The binder, a nanobody, covers a surface of the Shigella flexneri toxin-antitoxin biofilm protein TabA homolog that is made of loops and parts of strands and helices, with acidic, basic and hydrophobic side chains intermixed. All structures and binding outcomes here are inferred by computation rather than observed.

Target: MIIGNIHNLQPWLPQELRQAIEHIKAHVTAETPKGKHDIEGNRLFYLISEDMTEPYEARRAEYHARYLDIQIVLKGQEGMTFSTQPAGAPDTDWLADKDIAFLPEGVDEKTVILNEGDFVVFYPGEVHKPLCAVGAPAQVRKAVVKMLMA

Starting nanobody: QVQLQESGGGLVQPGGSLRLSCAASGFTLEDPTMSWVRQAPGEGREWVSSIQGDGSNTYYADSVKGRFTIARDNVKNTLYLLMDSLKSDDTAVYYCARGDEEDFENSWGQGTQVTVSS

This is the structural model for those sequences.
Amino acid sequence: MIIGNIHNLQPWLPQELRQAIEHIKAHVTAETPKGKHDIEGNRLFYLISEDMTEPYEARRAEYHARYLDIQIVLKGQEGMTFSTQPAGAPDTDWLADKDIAFLPEGVDEKTVILNEGDFVVFYPGEVHKPLCAVGAPAQVRKAVVKMLMA
Amino acid sequence: QVQLQESGGGLVQPGGSLRLSCAASGFTLEDPTMSWVRQAPGEGREWVSSIQGDGSNTYYADSVKGRFTIARDNVKNTLYLLMDSLKSDDTAVYYCARGDEEDFENSWGQGTQVTVSS
């Protein structure tokens, strides 16, 4: 897990992650359509979304097995949780079909608040809970970069 | 691709009831969190309700708690919002949304208008 801001990339950020973030900065605008945008076929792409945040208790913890996430807040604010513990047994396992699994209640969770330009990186197996409300539920615009891990 | 189609809105008197439906295609209504969100004229979107897991975990905004019921039918691939004791403040366009996955296409439909007036 890595947290930062797209306008203050640390020199030790892995080069491939830096290049992906620089691509988002160069190509994504307020007018960029929602949906999938390819950078390098299925190996590297990003999703533009506009979603409603929800109360923390209404969100589910999840993890991926094949793709790394770079989650970037473009507009609005997102609460997110993560865990430093290994993922337990999922209660919903769609890893083979959709590269996602969901976890039951009781995950050990730590909270971050992401403002515009903030990003977080989740590697495969890292447990996270996105789209949590900071105060009242609100709309957030995001870019989620997906990078296939060998 | 995920597609969501809301229906069942209409004009209703205060104290009345409606059932909204959301037909899903392009995915199975198995265990993603599904949500209802509404937007009143000239206002931002407001979260209304969510359902997750095998349907046993449901959540409601305080403004609708005790009056609205979220449910799903996995055989028909359809999400429902059962609205009772409707008030003028419930007047809005209602959207269903698939909200579990930040890294898959999120979709909502065109919405269905609910109007509560005497």
């Amino acid at each position: 897990m890595i947290i930062g801001n797209i306008h203050n990339l640390q020199p030790w950020l892995p080069q491939e992650l830096r290049q992906a973030i620089e691509h988002i900065k160069a190509h994504v605008t307020a007018e960029t359509p929602k949906g999938k945008h390819d950078i390098e076929g299925n190996r590297l792409f990003y999703l533009i979304s506009e979603d409603m945040t929800e109360p923390y208790e209404a969100r589910r913890a999840e993890y991926h097995a094949r793709y790394l996430d770079i989650q970037i807040v473009l507009k609005g604010q997102e609460g997110m949780t993560f865990s430093t513990q290994p993922a337990g047994a999922p209660d919903t396992d769609w890893l083979a079909d959709k590269d996602i699994a969901f976890l039951p209640e009781g995950v050990d969770e730590k909270t971050v608040i992401l403002n515009e330009g903030d990003f977080v990186v989740f590697y495969p197996g890292e447990v996270h809970k996105p789209l949590c409300a900071v105060g009242a539920p609100a709309q957030v615009r995001k870019a989620v970069v997906k990078m296939l891990m060998a | 691709q995920v597609q969501l189609q809301e229906s069942g809105g209409g004009l209703v008197q205060p104290g009345g009831s409606l059932r909204l439906s959301c037909a899903a295609s392009g995915f199975t209504l198995e265990d993603p969190t599904m949500s209802w969100v509404r937007q009143a004229p000239g206002e931002g979107r407001e979260w209304v309700s969510s359902i997750q897991g095998d349907g046993s975990n449901t959540y409601y905004a305080d403004s609708v708690k005790g009056r609205f019921t979220i449910a799903r039918d996995n055989v028909k691939n359809t999400l429902y919002l059962l609205m009772d004791s409707l008030k003028s403040d419930d007047t809005a366009v209602y959207y269903c949304a698939r909200g579990d996955e930040e890294d898959f296409e999120n979709s909502w439909g065109q919405g269905t208008q609910v109007t509560v007036s005497s």

Numbering is sequential along each chain and follows no antibody scheme. Substitutions are always in the binder, which starts without a reliable modelled pose.

## Design 1

D100->S with E102->G and N106->D, compared with the start, is predicted to reduce affinity. These substitutions remove two acidic residues from CDR3 and add another. Neither version docks convincingly, so no contacts explain the decline. The start is retained.

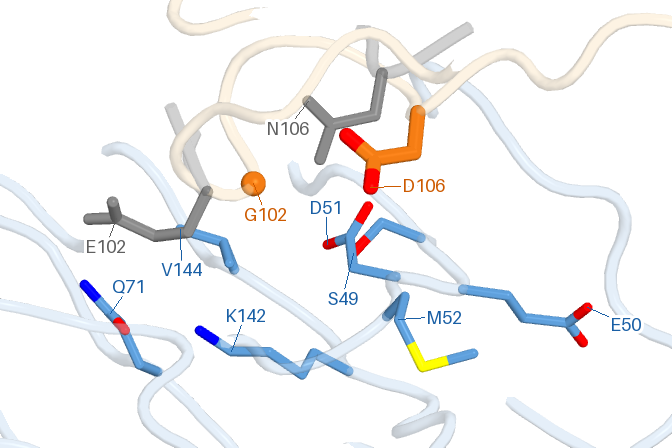
E102->G and N106->D near target D51, M52 and K142, with old side chains gray, new ones orange and target residues blue. These views use one predicted model apiece and draw its polar contacts as dashes; the text counts only contacts that most of the models share.

## Design 2

Variant G99->R, N106->D has higher predicted affinity than the start. A defined pose emerges in which R99 of CDR3 forms a salt bridge with target E54 and a hydrogen bond to the target M52 backbone. These plausibly outweigh two like-charge pairings: binder R99 near target R59, and binder D106 near target D51. Both substitutions are kept.

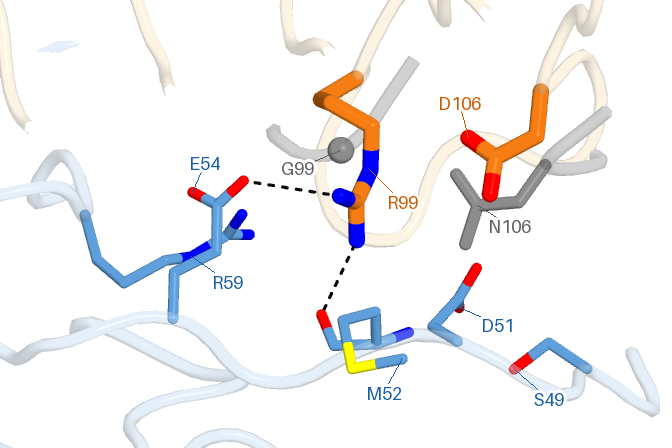
G99->R and N106->D with target D51, M52, E54 and R59.

## Design 3

The D100->S, D103->Y variant performs worse in prediction than the best design so far. In CDR3, previously unengaged position 100 gains a backbone hydrogen bond to target R59. Y103 lies against target K98, D99 and K146, where aspartate only grazed K98. The added contacts do not explain the loss, and the pair is dropped.

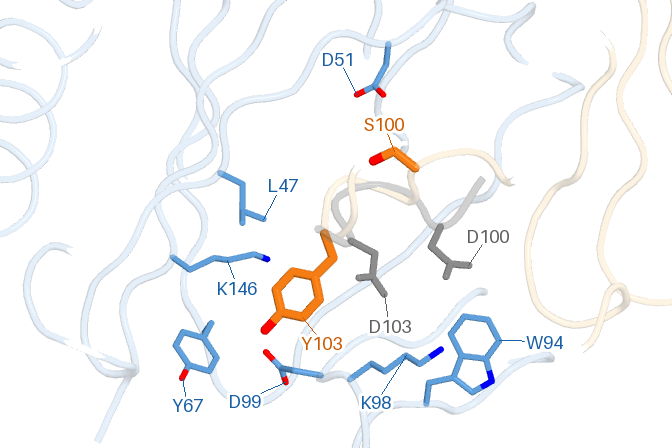
D100->S and D103->Y with target K98, D99 and K146.

## Design 4

Consider Q52->E with E102->F, which greatly worsens predicted binding. Q52 in CDR2 had hydrogen-bonded to the target A58 backbone and rested on target R60. E102 in CDR3 had hydrogen-bonded to target H64, Q71 and H128, despite nearby acids. No reliable pose survives. A bulky ring may suit that polar site poorly, but either substitution could be responsible. Neither is kept.

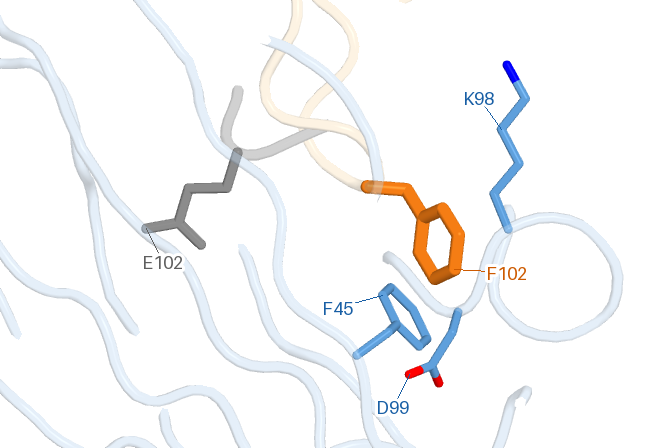
E102->F with target F45, K98 and D99, the old binder overlaid on the new pose.

## Design 5

Together, T33->H, D103->Y and E105->I are predicted to enhance affinity over the best design so far. In CDR1, H33 hydrogen-bonds to target E54, where threonine only brushed target R60. In CDR3, I105 replaces an unengaged glutamate, packs against target D51 and M52, and bonds to D51 through its backbone. Losing an acid there plausibly helps. Position 103 trades slight contact with target K98 for slight contact with R59 and L131.

The pose shifts, breaking binder S35's bond to target E54 and separating binder D106 from target D51. All three substitutions carry forward.

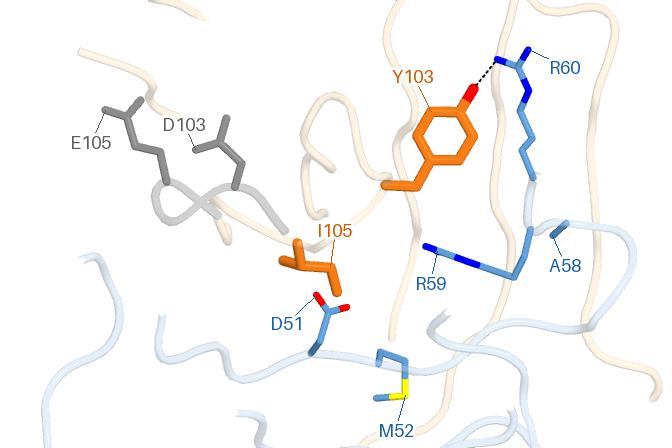
D103->Y and E105->I with target D51, M52 and R59, the old binder overlaid on the new pose.

## Design 6

For variant Q52->R, G53->P, predicted affinity is similar to that of the best design so far. The hydrogen bond from binder position 52 moves from the target's A58 backbone to its E57 backbone. R52 also forms a salt bridge with target E105, perhaps offset by lying against positive target R60. Binder position 53 stays unengaged. Neither is kept.

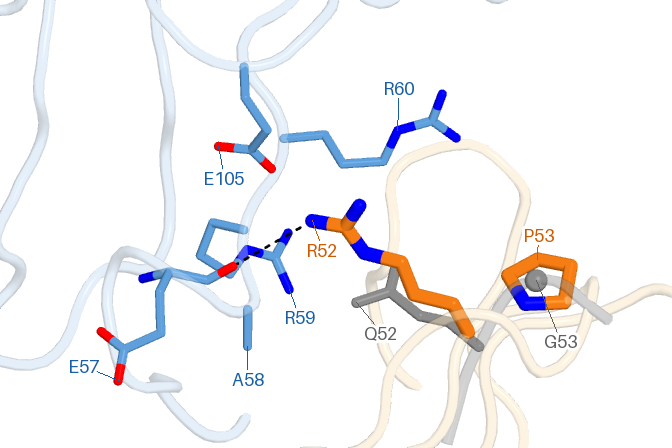
Q52->R and G53->P with target E57, R60 and E105.

## Design 7

The Y103->W, I105->Y variant is modelled as on par with the best design so far. In a shifted pose, W103 packs against target K98 and I100, and binder D31 reaches target R60 and T92. Y105, however, loses isoleucine's hold on target D51 and M52. Gains and losses may cancel, and the pair is set aside.

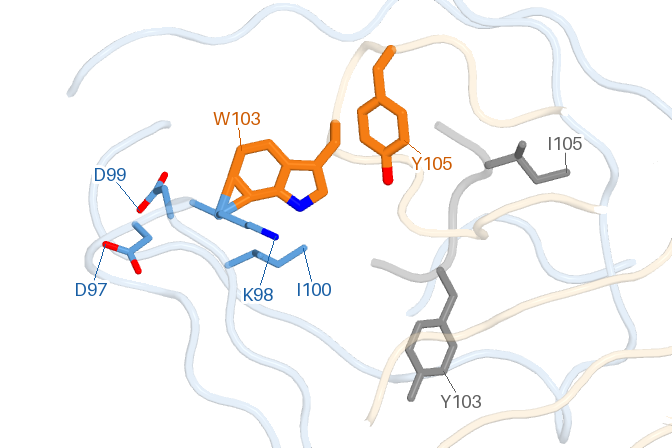
Y103->W and I105->Y with target K98 and I100, the old binder overlaid on the new pose.

## Design 8

Consider S50->H with R99->Y, which sharply worsens computed binding. S50 in CDR2 had hydrogen-bonded to target E54, while R99 had salt bridges to target D51 and E54 and a bond to the M52 backbone. With two partners of E54 changed at once, the binder no longer docks reliably. Both are reverted.

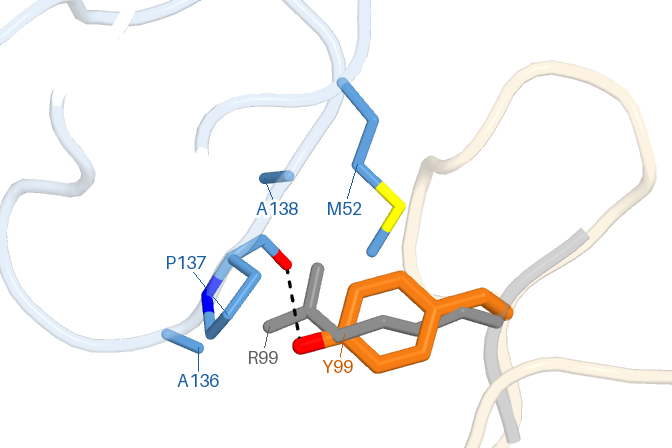
R99->Y with target M52 and P137, the old binder overlaid on the new pose.

## Design 9

H33->I with I105->R is predicted to reduce affinity relative to the best design so far. I33 rests on target R59 and R60 but cannot replace histidine's bond to E54. R105 leaves target D51 and M52 for G35. As the pose shifts, binder S35 regains target E54 and binder P32 meets target W94 and F102, apparently without making up the loss. The pair is dropped.

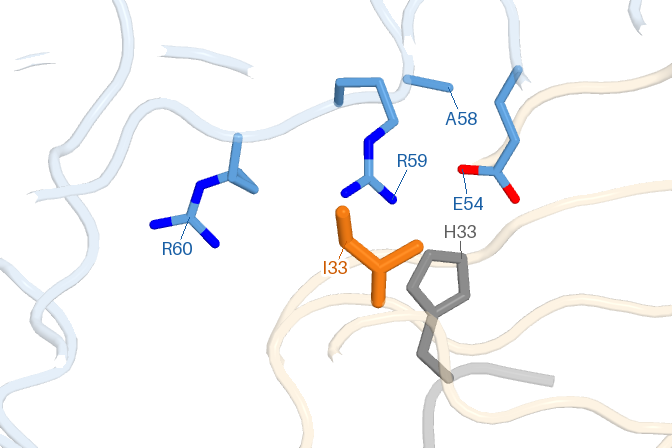
H33->I with target E54, R59 and R60.

## Design 10

Variant H33->A, Q52->W has about the same predicted affinity as the best design so far. A33 gives up the bond to target E54, and binder R99 loses its bond to target M52. Aromatic packing may compensate: W52 keeps the target A58 backbone bond and leans on R60, while binder Y103 meets target F102. Neither is retained.

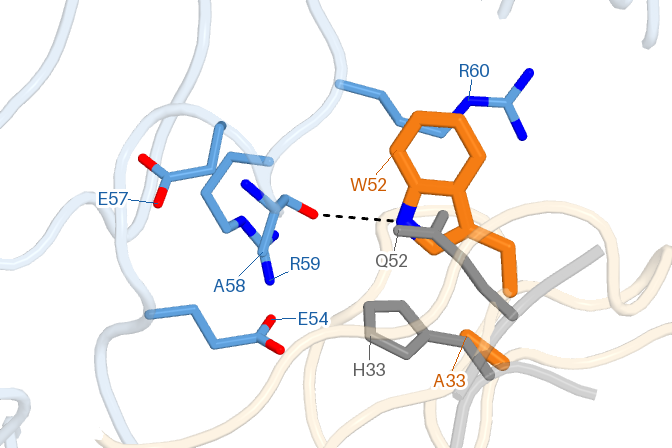
H33->A and Q52->W with target E54, A58 and R60.

## Design 11

The E30->R, F104->R variant is expected to perform on par with the best design so far. Position 30 in CDR1 makes no lasting contact either way. In CDR3, position 104 exchanges a glancing contact with target D51 for proximity to like-charged target K142, offering no evident gain. Both are reverted.

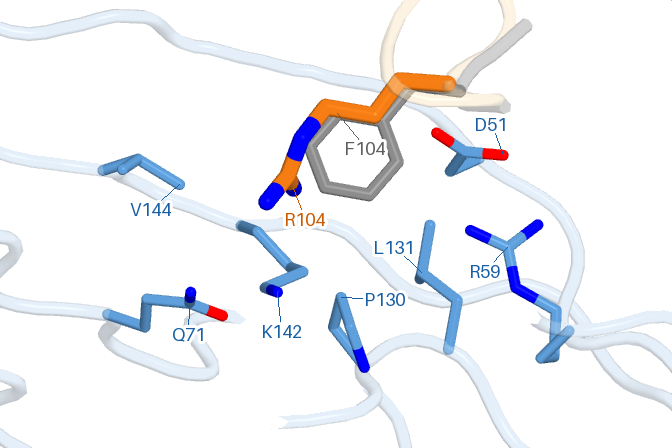
F104->R with target D51 and K142.

## Design 12

Consider R99->Y with F104->R, which improves predicted binding over the best design so far. Y99 still packs against target E54, giving up arginine's salt bridges but also its likely repulsion from target R59. R104 settles against target D51 as binder I105 releases it, and binder Y103 gains packing on target R59 and F102. Both carry forward. Tyrosine's acceptability here casts suspicion on S50->H in design 8, though neither substitution is isolated.

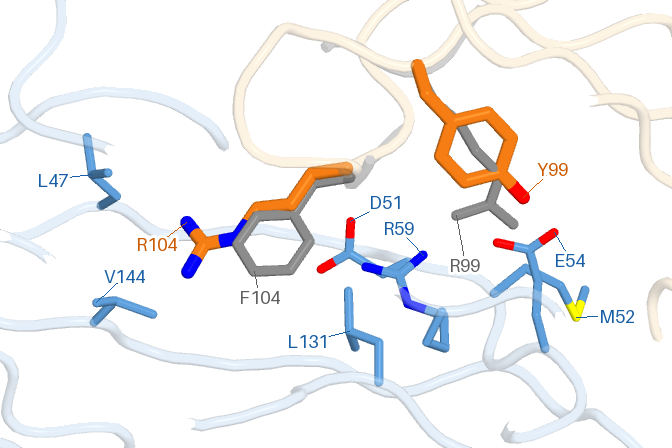
R99->Y and F104->R with target D51, E54 and R59.

## Design 13

L29->W with H33->N, both in CDR1, is predicted to lower affinity relative to the best design so far. W29 loses leucine's packing on target W94, perhaps through excess bulk, and N33 loses the bond to target E54. Binder Y103 gains a bond to target R60, but other contacts lapse, including binder Y59's bond to the target E57 backbone. Neither is kept.

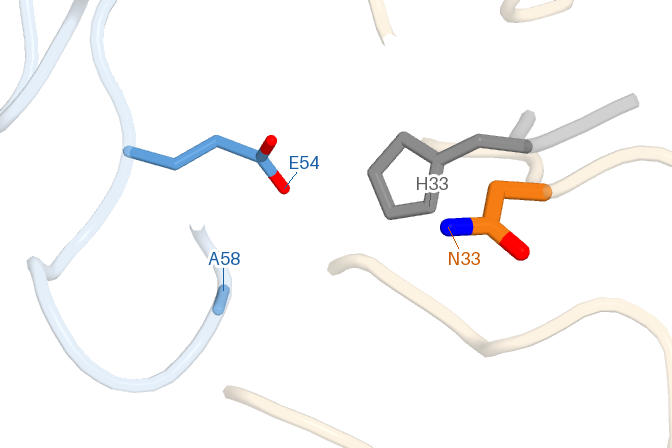
H33->N with target E54 and A58.

## Design 14

Variant G55->T, Y99->K, E102->A has lower computed affinity than the best design so far. Position 55 in CDR2, previously free, grazes target R60. K99 forms a salt bridge with target E54 but returns positive charge beside R59, and A102 loosens the packing on target I100. Binder W47 and D54 gain polar contacts, while binder H33 and Y59 lose hydrogen bonds. No single cause stands out, and all three are dropped.

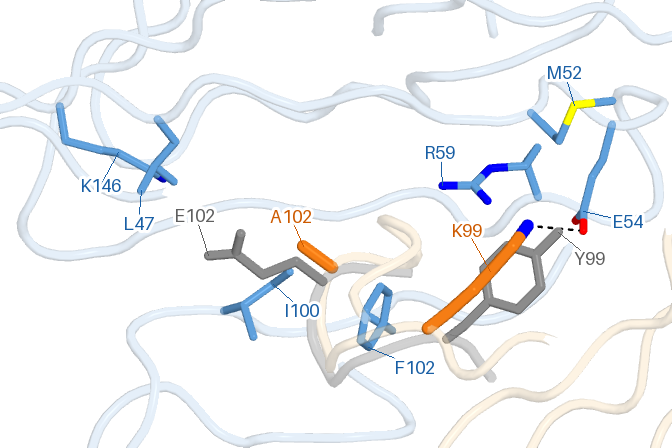
Y99->K and E102->A with target E54, R59 and I100.

## Design 15

The Q52->R, E102->G variant is predicted to outperform the best design so far. Binder Q52 had by now disengaged, whereas R52 bonds to the target A58 backbone and lies along R60 despite their like charges. G102 trades packing on target I100 for light contact with R59, E62, I100 and F102. Arginine's reach and the removal of an acid near target E62 may both help. Both are kept.

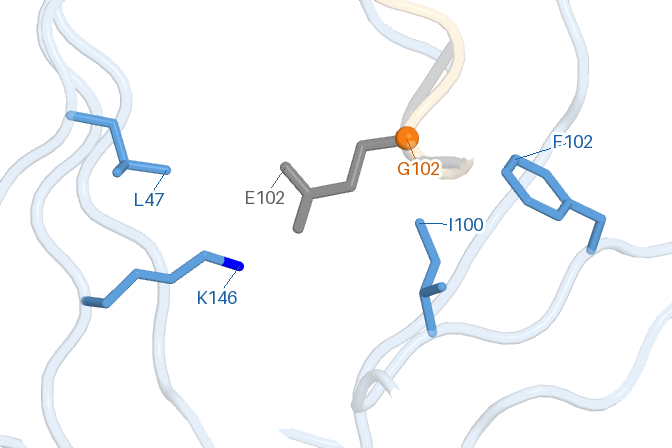
E102->G with target L47, I100, F102 and K146.

## What the predictions favor

Design 15 is the best overall, with a confidently modelled interface and far better predicted binding than the start. It carries T33->H, Q52->R, G99->Y, E102->G, D103->Y, F104->R, E105->I and N106->D.

Final nanobody: QVQLQESGGGLVQPGGSLRLSCAASGFTLEDPHMSWVRQAPGEGREWVSSIRGDGSNTYYADSVKGRFTIARDNVKNTLYLLMDSLKSDDTAVYYCARYDEGYRIDSWGQGTQVTVSS

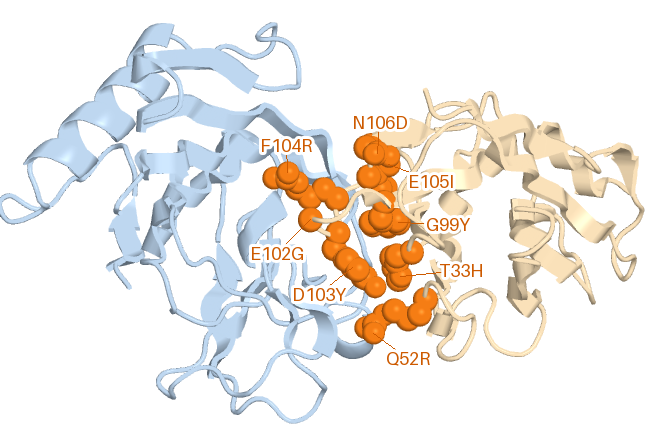
The final complex, target pale blue and binder pale orange, with side chains that differ from the start as orange spheres.

The predictions favor surrounding target E54 with hydrogen-bond donors, binder H33 and S50, and with aromatics, binder Y99 and framework W47. Binder R52 and Y59 supply long donors to the backbone of target A58 and E57. In CDR3, aromatic Y103 covers target R59, R60 and F102, acidic E101 pairs with target K98, and basic R104 rests on target D51. Aliphatic binder L29 meets target W94.

Because substitutions come in groups, the cautions are tentative. The predictions argue against added bulk at binder positions 29, 50 and 102, an acid at 52, lysine at 99, a charged residue at 105, and giving up the H33 hydrogen bond without compensation.